Researcher: The target is a putative bacterial pterin-4-alpha-carbinolamine dehydratase: MNLMELASKKCIPCSTDATPMAREEAEKLVRALNGWSPAEFNGILKLQKDFIFKNFKEAIAFTNKVADIAEAEGHHPNIRIHKWNHVEIENFTHKINGLSENDFILAAKIDSITRSESTNTSE

The starting nanobody, numbered sequentially along its chain, is: QVKLEESGGGSVQAGGSLRLSCAASGHSSGINIMGWFRQVPGKEREGVARINTNYGRTWYADSVRDRFTISQDNAKNTVYLQMNSLKLEDTAIYYCTLLEISGSSSAGAKLVWGQGTQVTVSS

In silico complex, binder last:
Amino acid sequence: MNLMELASKKCIPCSTDATPMAREEAEKLVRALNGWSPAEFNGILKLQKDFIFKNFKEAIAFTNKVADIAEAEGHHPNIRIHKWNHVEIENFTHKINGLSENDFILAAKIDSITRSESTNTSE
Amino acid sequence: QVKLEESGGGSVQAGGSLRLSCAASGHSSGINIMGWFRQVPGKEREGVARINTNYGRTWYADSVRDRFTISQDNAKNTVYLQMNSLKLEDTAIYYCTLLEISGSSSAGAKLVWGQGTQVTVSS
Repeated sequence: MNLMELASKKCIPCSTDATPMAREEAEKLVRALNGWSPAEFNGILKLQKDFIFKNFKEAIAFTNKVADIAEAEGHHPNIRIHKWNHVEIENFTHKINGLSENDFILAAKIDSITRSESTNTSE
Repeated sequence: QVKLEESGGGSVQAGGSLRLSCAASGHSSGINIMGWFRQVPGKEREGVARINTNYGRTWYADSVRDRFTISQDNAKNTVYLQMNSLKLEDTAIYYCTLLEISGSSSAGAKLVWGQGTQVTVSS
């Protein structure tokens, strides 16, 4: 799955019977993204990326764009502004205490609108 | 209503060059990504290159890195794929794509596909 295909999807509420995505599957999907990492906190697998900006105002402006996407999708990340010009985005699906496809759809949309200075175009 | 107009395909000997063009129209001011996929008959479609049209960030598949270059002319809403040092395995149908992420009122994103252009590399 390519980033453009993933970002074109719509987030859909998880069923109550959904199970969290395994790390192996999450690692395969993350290859479609740019610089996101699966990370585990207290047994809960989450998807995170740290974005770096020129200054605090640009970090805030980016955060507001992320908020617009999250409201439109009905799927919301944790957002942390730190080190004055960094924004850490953390996606997971609370209902299942883990990752769903929605977390990757949201990440792909965020990647598509980012202006981050630390964007790497070669891997 | 988004339209993609592709041109520049054709036949070339191995080691040669071709330049693909894709002009976009009918899209909103929220355009973020344009690029190319390719498909060899009987195989899955794969991403080749993309460019964030707002910020100029590029991505390339490993198989084409350093041989292909994606560029844009924003005044014409047009992207170009310069394909150098072409190999037999580059033979495929190349599809221009546009990922439109609406900035505000309608949820979701839209991935638009061109009709495709044949690239044939012969020995």

Modeller: Every structure and binding effect discussed here comes from computation, with nothing measured.

Researcher: T58, in the binder's CDR2, has no persistent contact with the target. What consequence does T58S have for predicted binding?

Modeller: Essentially none, so the starting design remains the parent. Serine makes no lasting contact either, which suggests that threonine's extra methyl group contributes little.

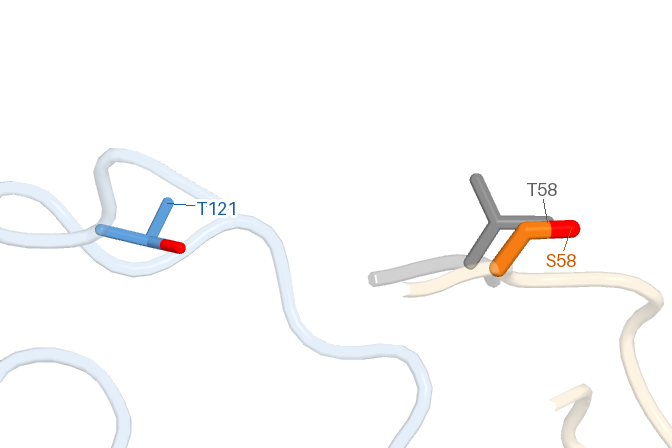
T58S near target T121, with the old side chain in gray, the new one in orange and the target's residues in blue. Here and below, any dashes link polar atoms that lie close in one sampled model; the description keeps to bonds found in a majority of the models.

Researcher: L99, in CDR3, rests against the target's helical residues M4, A7 and S8. Is the L99P variant predicted to be a poorer binder than the parent?

Modeller: Yes, far poorer, and no reliable bound pose emerges. Proline lacks leucine's reach and restricts the backbone, so it may both remove packing and distort the base of CDR3.

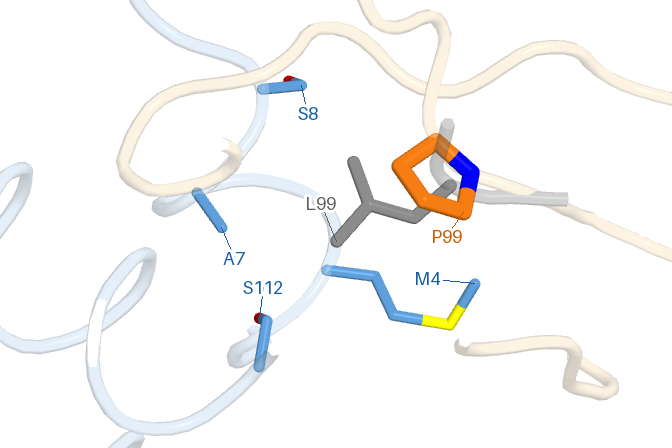
L99P overlaid on the parent's pose, with target M4, A7, S8 and S112.

Researcher: N32, in CDR1, just grazes the target's S112 and I113. Does N32Y strengthen binding in the model?

Modeller: No, predicted binding gets much weaker, and the binder cannot be placed with confidence. Losing such faint contacts hardly explains that. The ring may not fit, or asparagine may help shape the loop.

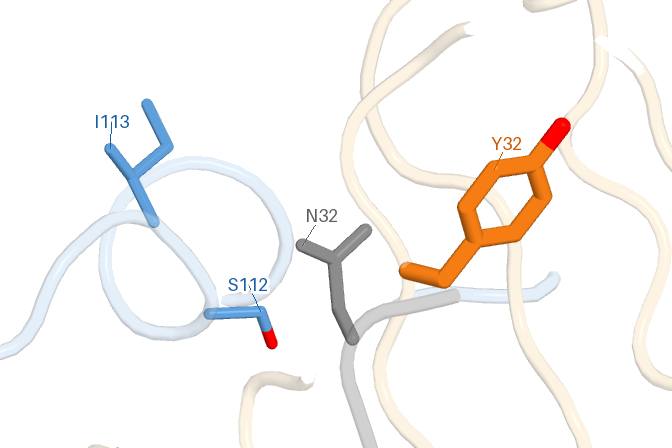
N32Y beside target S112 and I113.

Researcher: S29, also in CDR1, makes no sustained contact with the target. How would you characterise the impact of S29G on the modelled bound state?

Modeller: It is about as stable as before, and the parent stays. Glycine forms no lasting contact either, so this side chain seems dispensable.

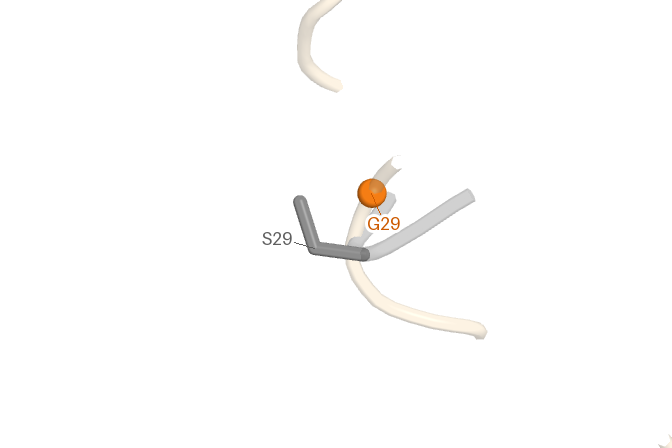
S29G, with no target residue close enough to be drawn.

Researcher: L99V changes the leucine that lies on the target's M4, A7 and S8. What does it do to predicted binding?

Modeller: Binding is predicted to become much weaker, with no dependable pose. Valine is hydrophobic too, but it is shorter and branches next to the backbone, so it probably cannot fill the same space against the helix.

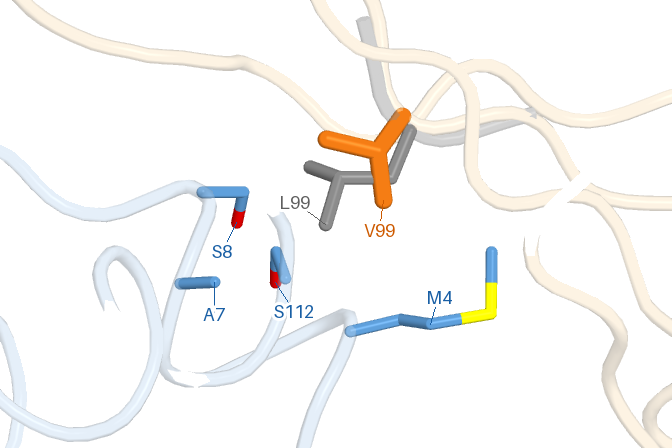
L99V superimposed on the parent's pose, with target M4, A7, S8 and S112.

Researcher: Y55, in CDR2, hydrogen-bonds to the target's K65 and packs against its loop residues T114 and R115. Is Y55H expected to bind more poorly than the parent?

Modeller: Yes, it is a poorer binder in the prediction. Histidine only brushes the target's R115 and E123, the bond to K65 is gone, and binder I101 loses its packing on target I113. The smaller, more polar ring probably covers this loop less well.

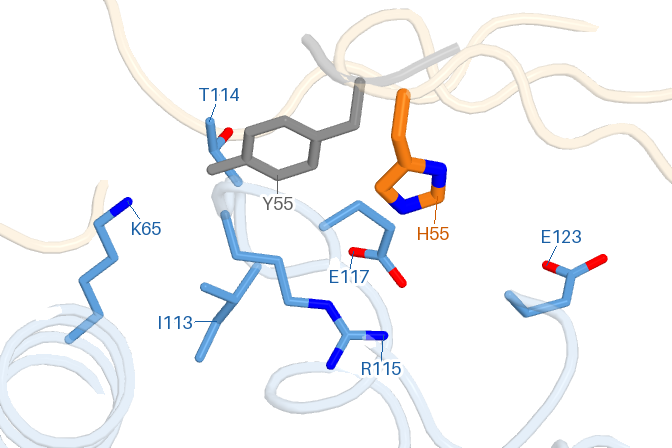
Y55H among target K65, I113, T114, R115, E117 and E123.

Researcher: A107, in CDR3, has no regular contact with the target. Does A107G strengthen computed binding?

Modeller: Yes, it strengthens predicted binding, and this variant becomes the parent. G107 only skims the target's A72, but binder A109 now packs against target S8. Glycine allows backbone angles that alanine disfavors, so the gain may come from letting CDR3 settle against the target.

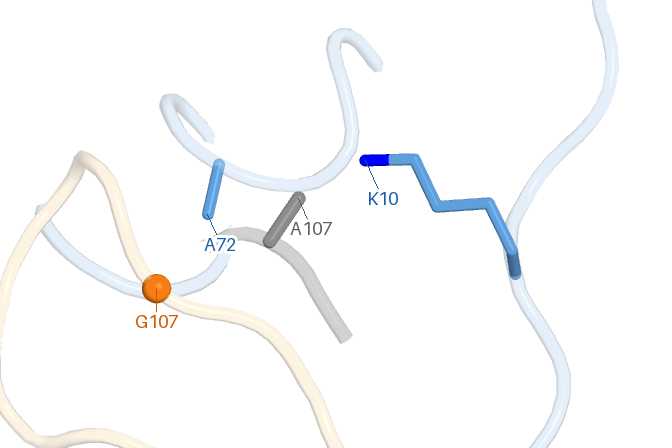
A107G near target K10 and A72.

Researcher: S104, in CDR3, lightly touches the target's D68 and A72. How does S104D affect the modelled bound state?

Modeller: Its stability is roughly unaltered, so the mutation is not kept. Aspartate makes the same light contacts. Binder S105 gains packing on target D68, and binder Y55 recovers the hydrogen bond to target K65, which the current parent lacks. A negative charge near D68 might offset those gains, or they may simply be worth little.

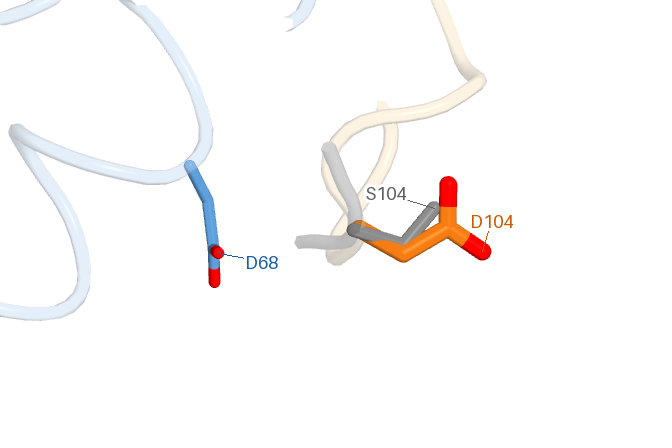
S104D beside target D68.

Researcher: G35, in CDR1, is in marginal contact with the target's M4. What consequence is predicted for G35E?

Modeller: Much weaker binding is predicted, with no trustworthy pose. Having no side chain, glycine probably leaves room for M4, which binder I33, F37, R50, L99 and L111 all contact. Glutamate would put bulk and charge into that largely hydrophobic space.

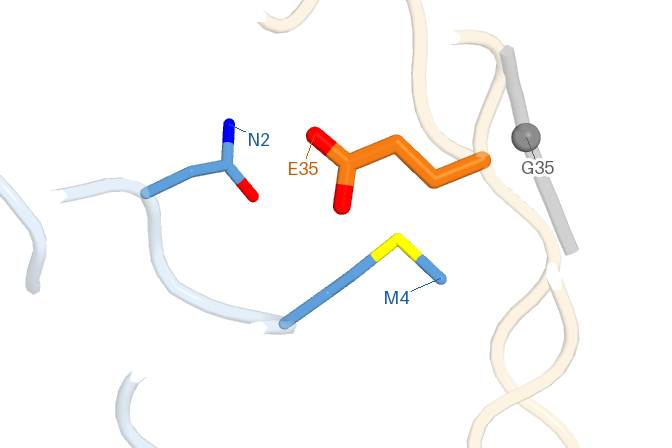
G35E laid over the parent's pose, with target N2 and M4.

Researcher: In the current parent, Y55 lies against the target's T114 and R115. Is the Y55F variant a poorer binder in the model?

Modeller: No, it is predicted to be equivalent, and tyrosine stays. Phenylalanine keeps the packing on both residues. Together with the histidine result on the earlier parent, this suggests that the six-membered aromatic ring matters more than the hydroxyl.

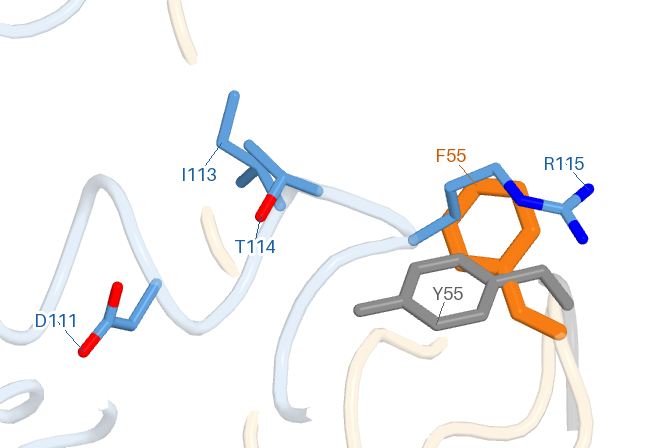
Y55F with target D111, I113, T114 and R115.

Researcher: S105, in CDR3, sits in loose contact with the target's D68, E71 and A72. Does S105Y strengthen predicted binding?

Modeller: No, computed binding stays about the same, and the parent is retained. Tyrosine packs against D68 and E71, and its backbone hydrogen-bonds to that of A72. Binder R57 also gains packing on target E117. These contacts don't explain the flat result, though covering acidic side chains can cost favorable interactions with water.

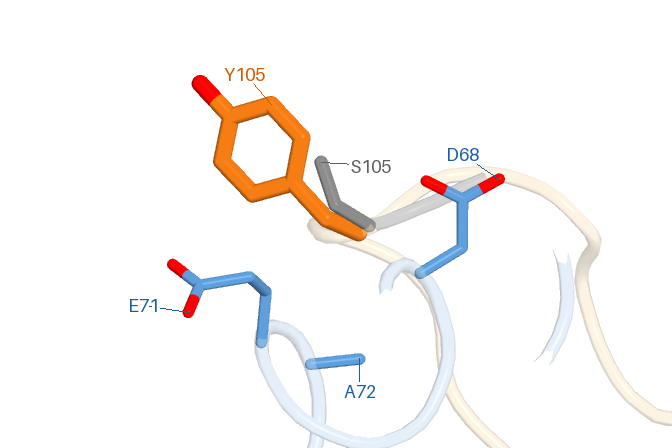
S105Y beside target D68, E71 and A72.

Researcher: L99F replaces the leucine in contact with the target's M4, A7 and S8. How would you describe its impact on the bound state?

Modeller: The modelled bound state is strongly destabilised, and no convincing pose is found. The rigid ring may be too bulky for the space. With proline and valine also faring badly, the site appears to select for leucine's size and shape.

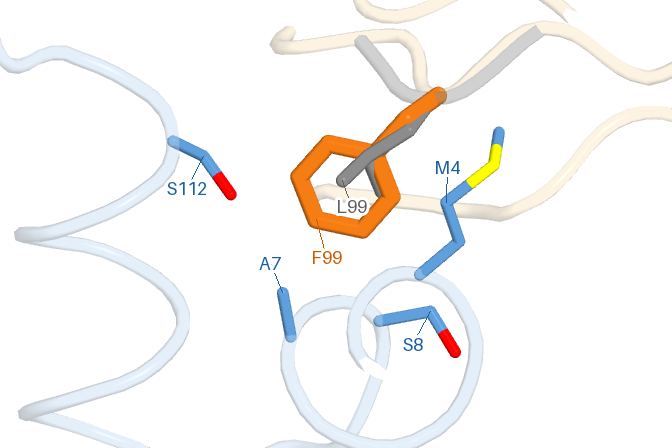
L99F placed on the parent's pose, with target M4, A7, S8 and S112.

Researcher: G103, in CDR3, only brushes the target's D68. What does G103L mean for predicted binding?

Modeller: Binding is predicted to become stronger, so this variant, which also carries A107G, is the new parent. Leucine packs against the target's K65, while binder I101 gives up its packing on target K109. Lysine has a long hydrocarbon stem beneath its charged tip, which probably offers leucine a surface that glycine could not use.

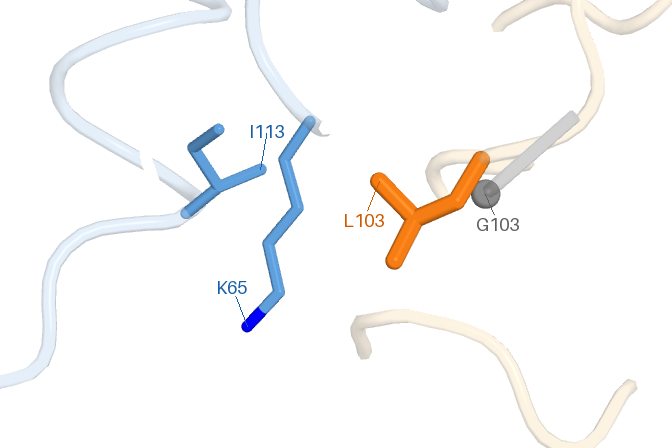
G103L with target K65 and I113.

Researcher: R57, in CDR2, hydrogen-bonds to the backbone of the target's D111, T114 and S116 and forms a salt bridge with its E117. Is R57K expected to be a poorer binder than the parent?

Modeller: No, the prediction is for an equivalent binder, and arginine stays. Lysine keeps the positive charge but has only glancing contact with the target's D111, T114, S116 and E123. The contacts don't explain why this costs so little, although exposed polar bonds compete with water and can be worth less than they look.

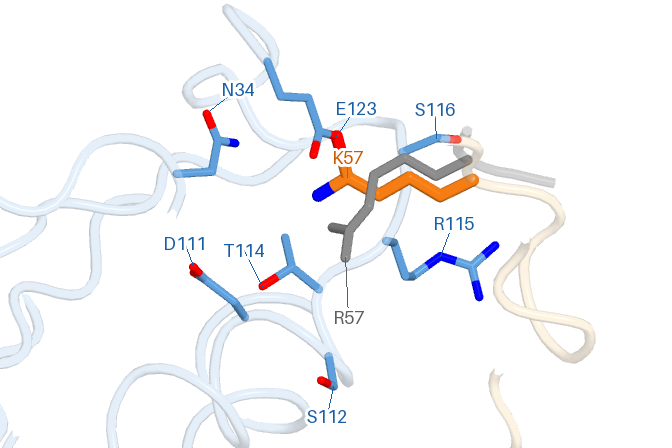
R57K among target D111, S112, T114, R115, S116 and E123.

Researcher: In the parent carrying G103L, L99 still packs against the target's M4, A7 and S8. Does L99F strengthen predicted binding in this background?

Modeller: No, predicted binding again gets much weaker, with no reliable pose. The leucine at binder position 103 evidently does not compensate for what is probably a poor fit at 99.

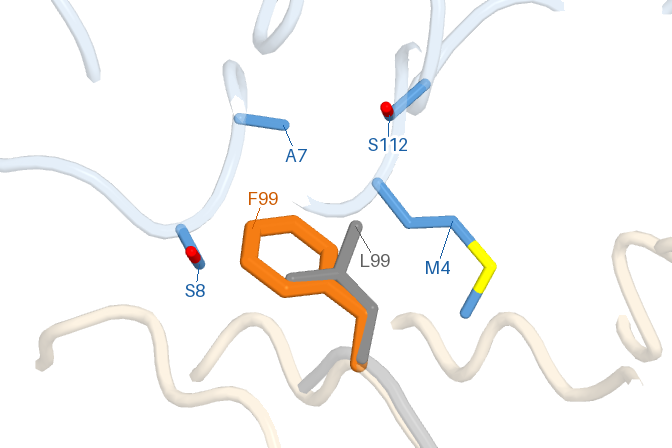
L99F overlaid on the pose of the parent carrying G103L, with target M4, A7, S8 and S112.

Researcher: Which design comes out best overall?

Modeller: The one carrying A107G and G103L. It is predicted to bind far better than the starting nanobody, though its modelled interface is only moderately certain. Its sequence is: QVKLEESGGGSVQAGGSLRLSCAASGHSSGINIMGWFRQVPGKEREGVARINTNYGRTWYADSVRDRFTISQDNAKNTVYLQMNSLKLEDTAIYYCTLLEISLSSSGGAKLVWGQGTQVTVSS

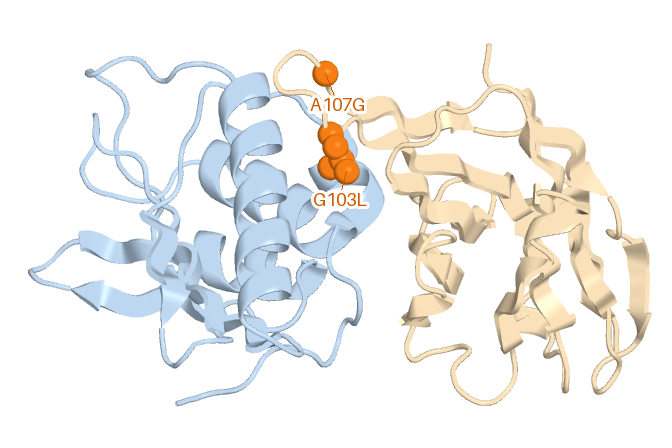
The whole final complex, with the target in pale blue, the binder in pale orange and the changes from the start, G103L and A107G, as orange spheres.

Researcher: What does this target want from a binder?

Modeller: The predictions favor a close, mostly hydrophobic fit around the target's M4 and its helix. Binder I33, F37, R50, L99 and L111 supply that packing, though of these only L99 is tested by mutation. Leucine is preferred at 99, and glycine at 35 seems to leave necessary room.

On the target's T114 and R115, the models favor tyrosine or phenylalanine at binder position 55. Nearby, binder N52 and R57 hydrogen-bond to the target's backbone, although lysine does about as well at 57. In CDR3, the favored choices are leucine at 103, against target K65, and glycine at 107, which appears to let binder A109 reach target S8.

The predictions argue against proline, valine or phenylalanine at binder position 99, glutamate at 35, tyrosine at 32 and histidine at 55. The mutations at 29, 58, 104 and 105 make little difference, and those at 104 and 105 show that extra contacts alone need not improve predicted binding.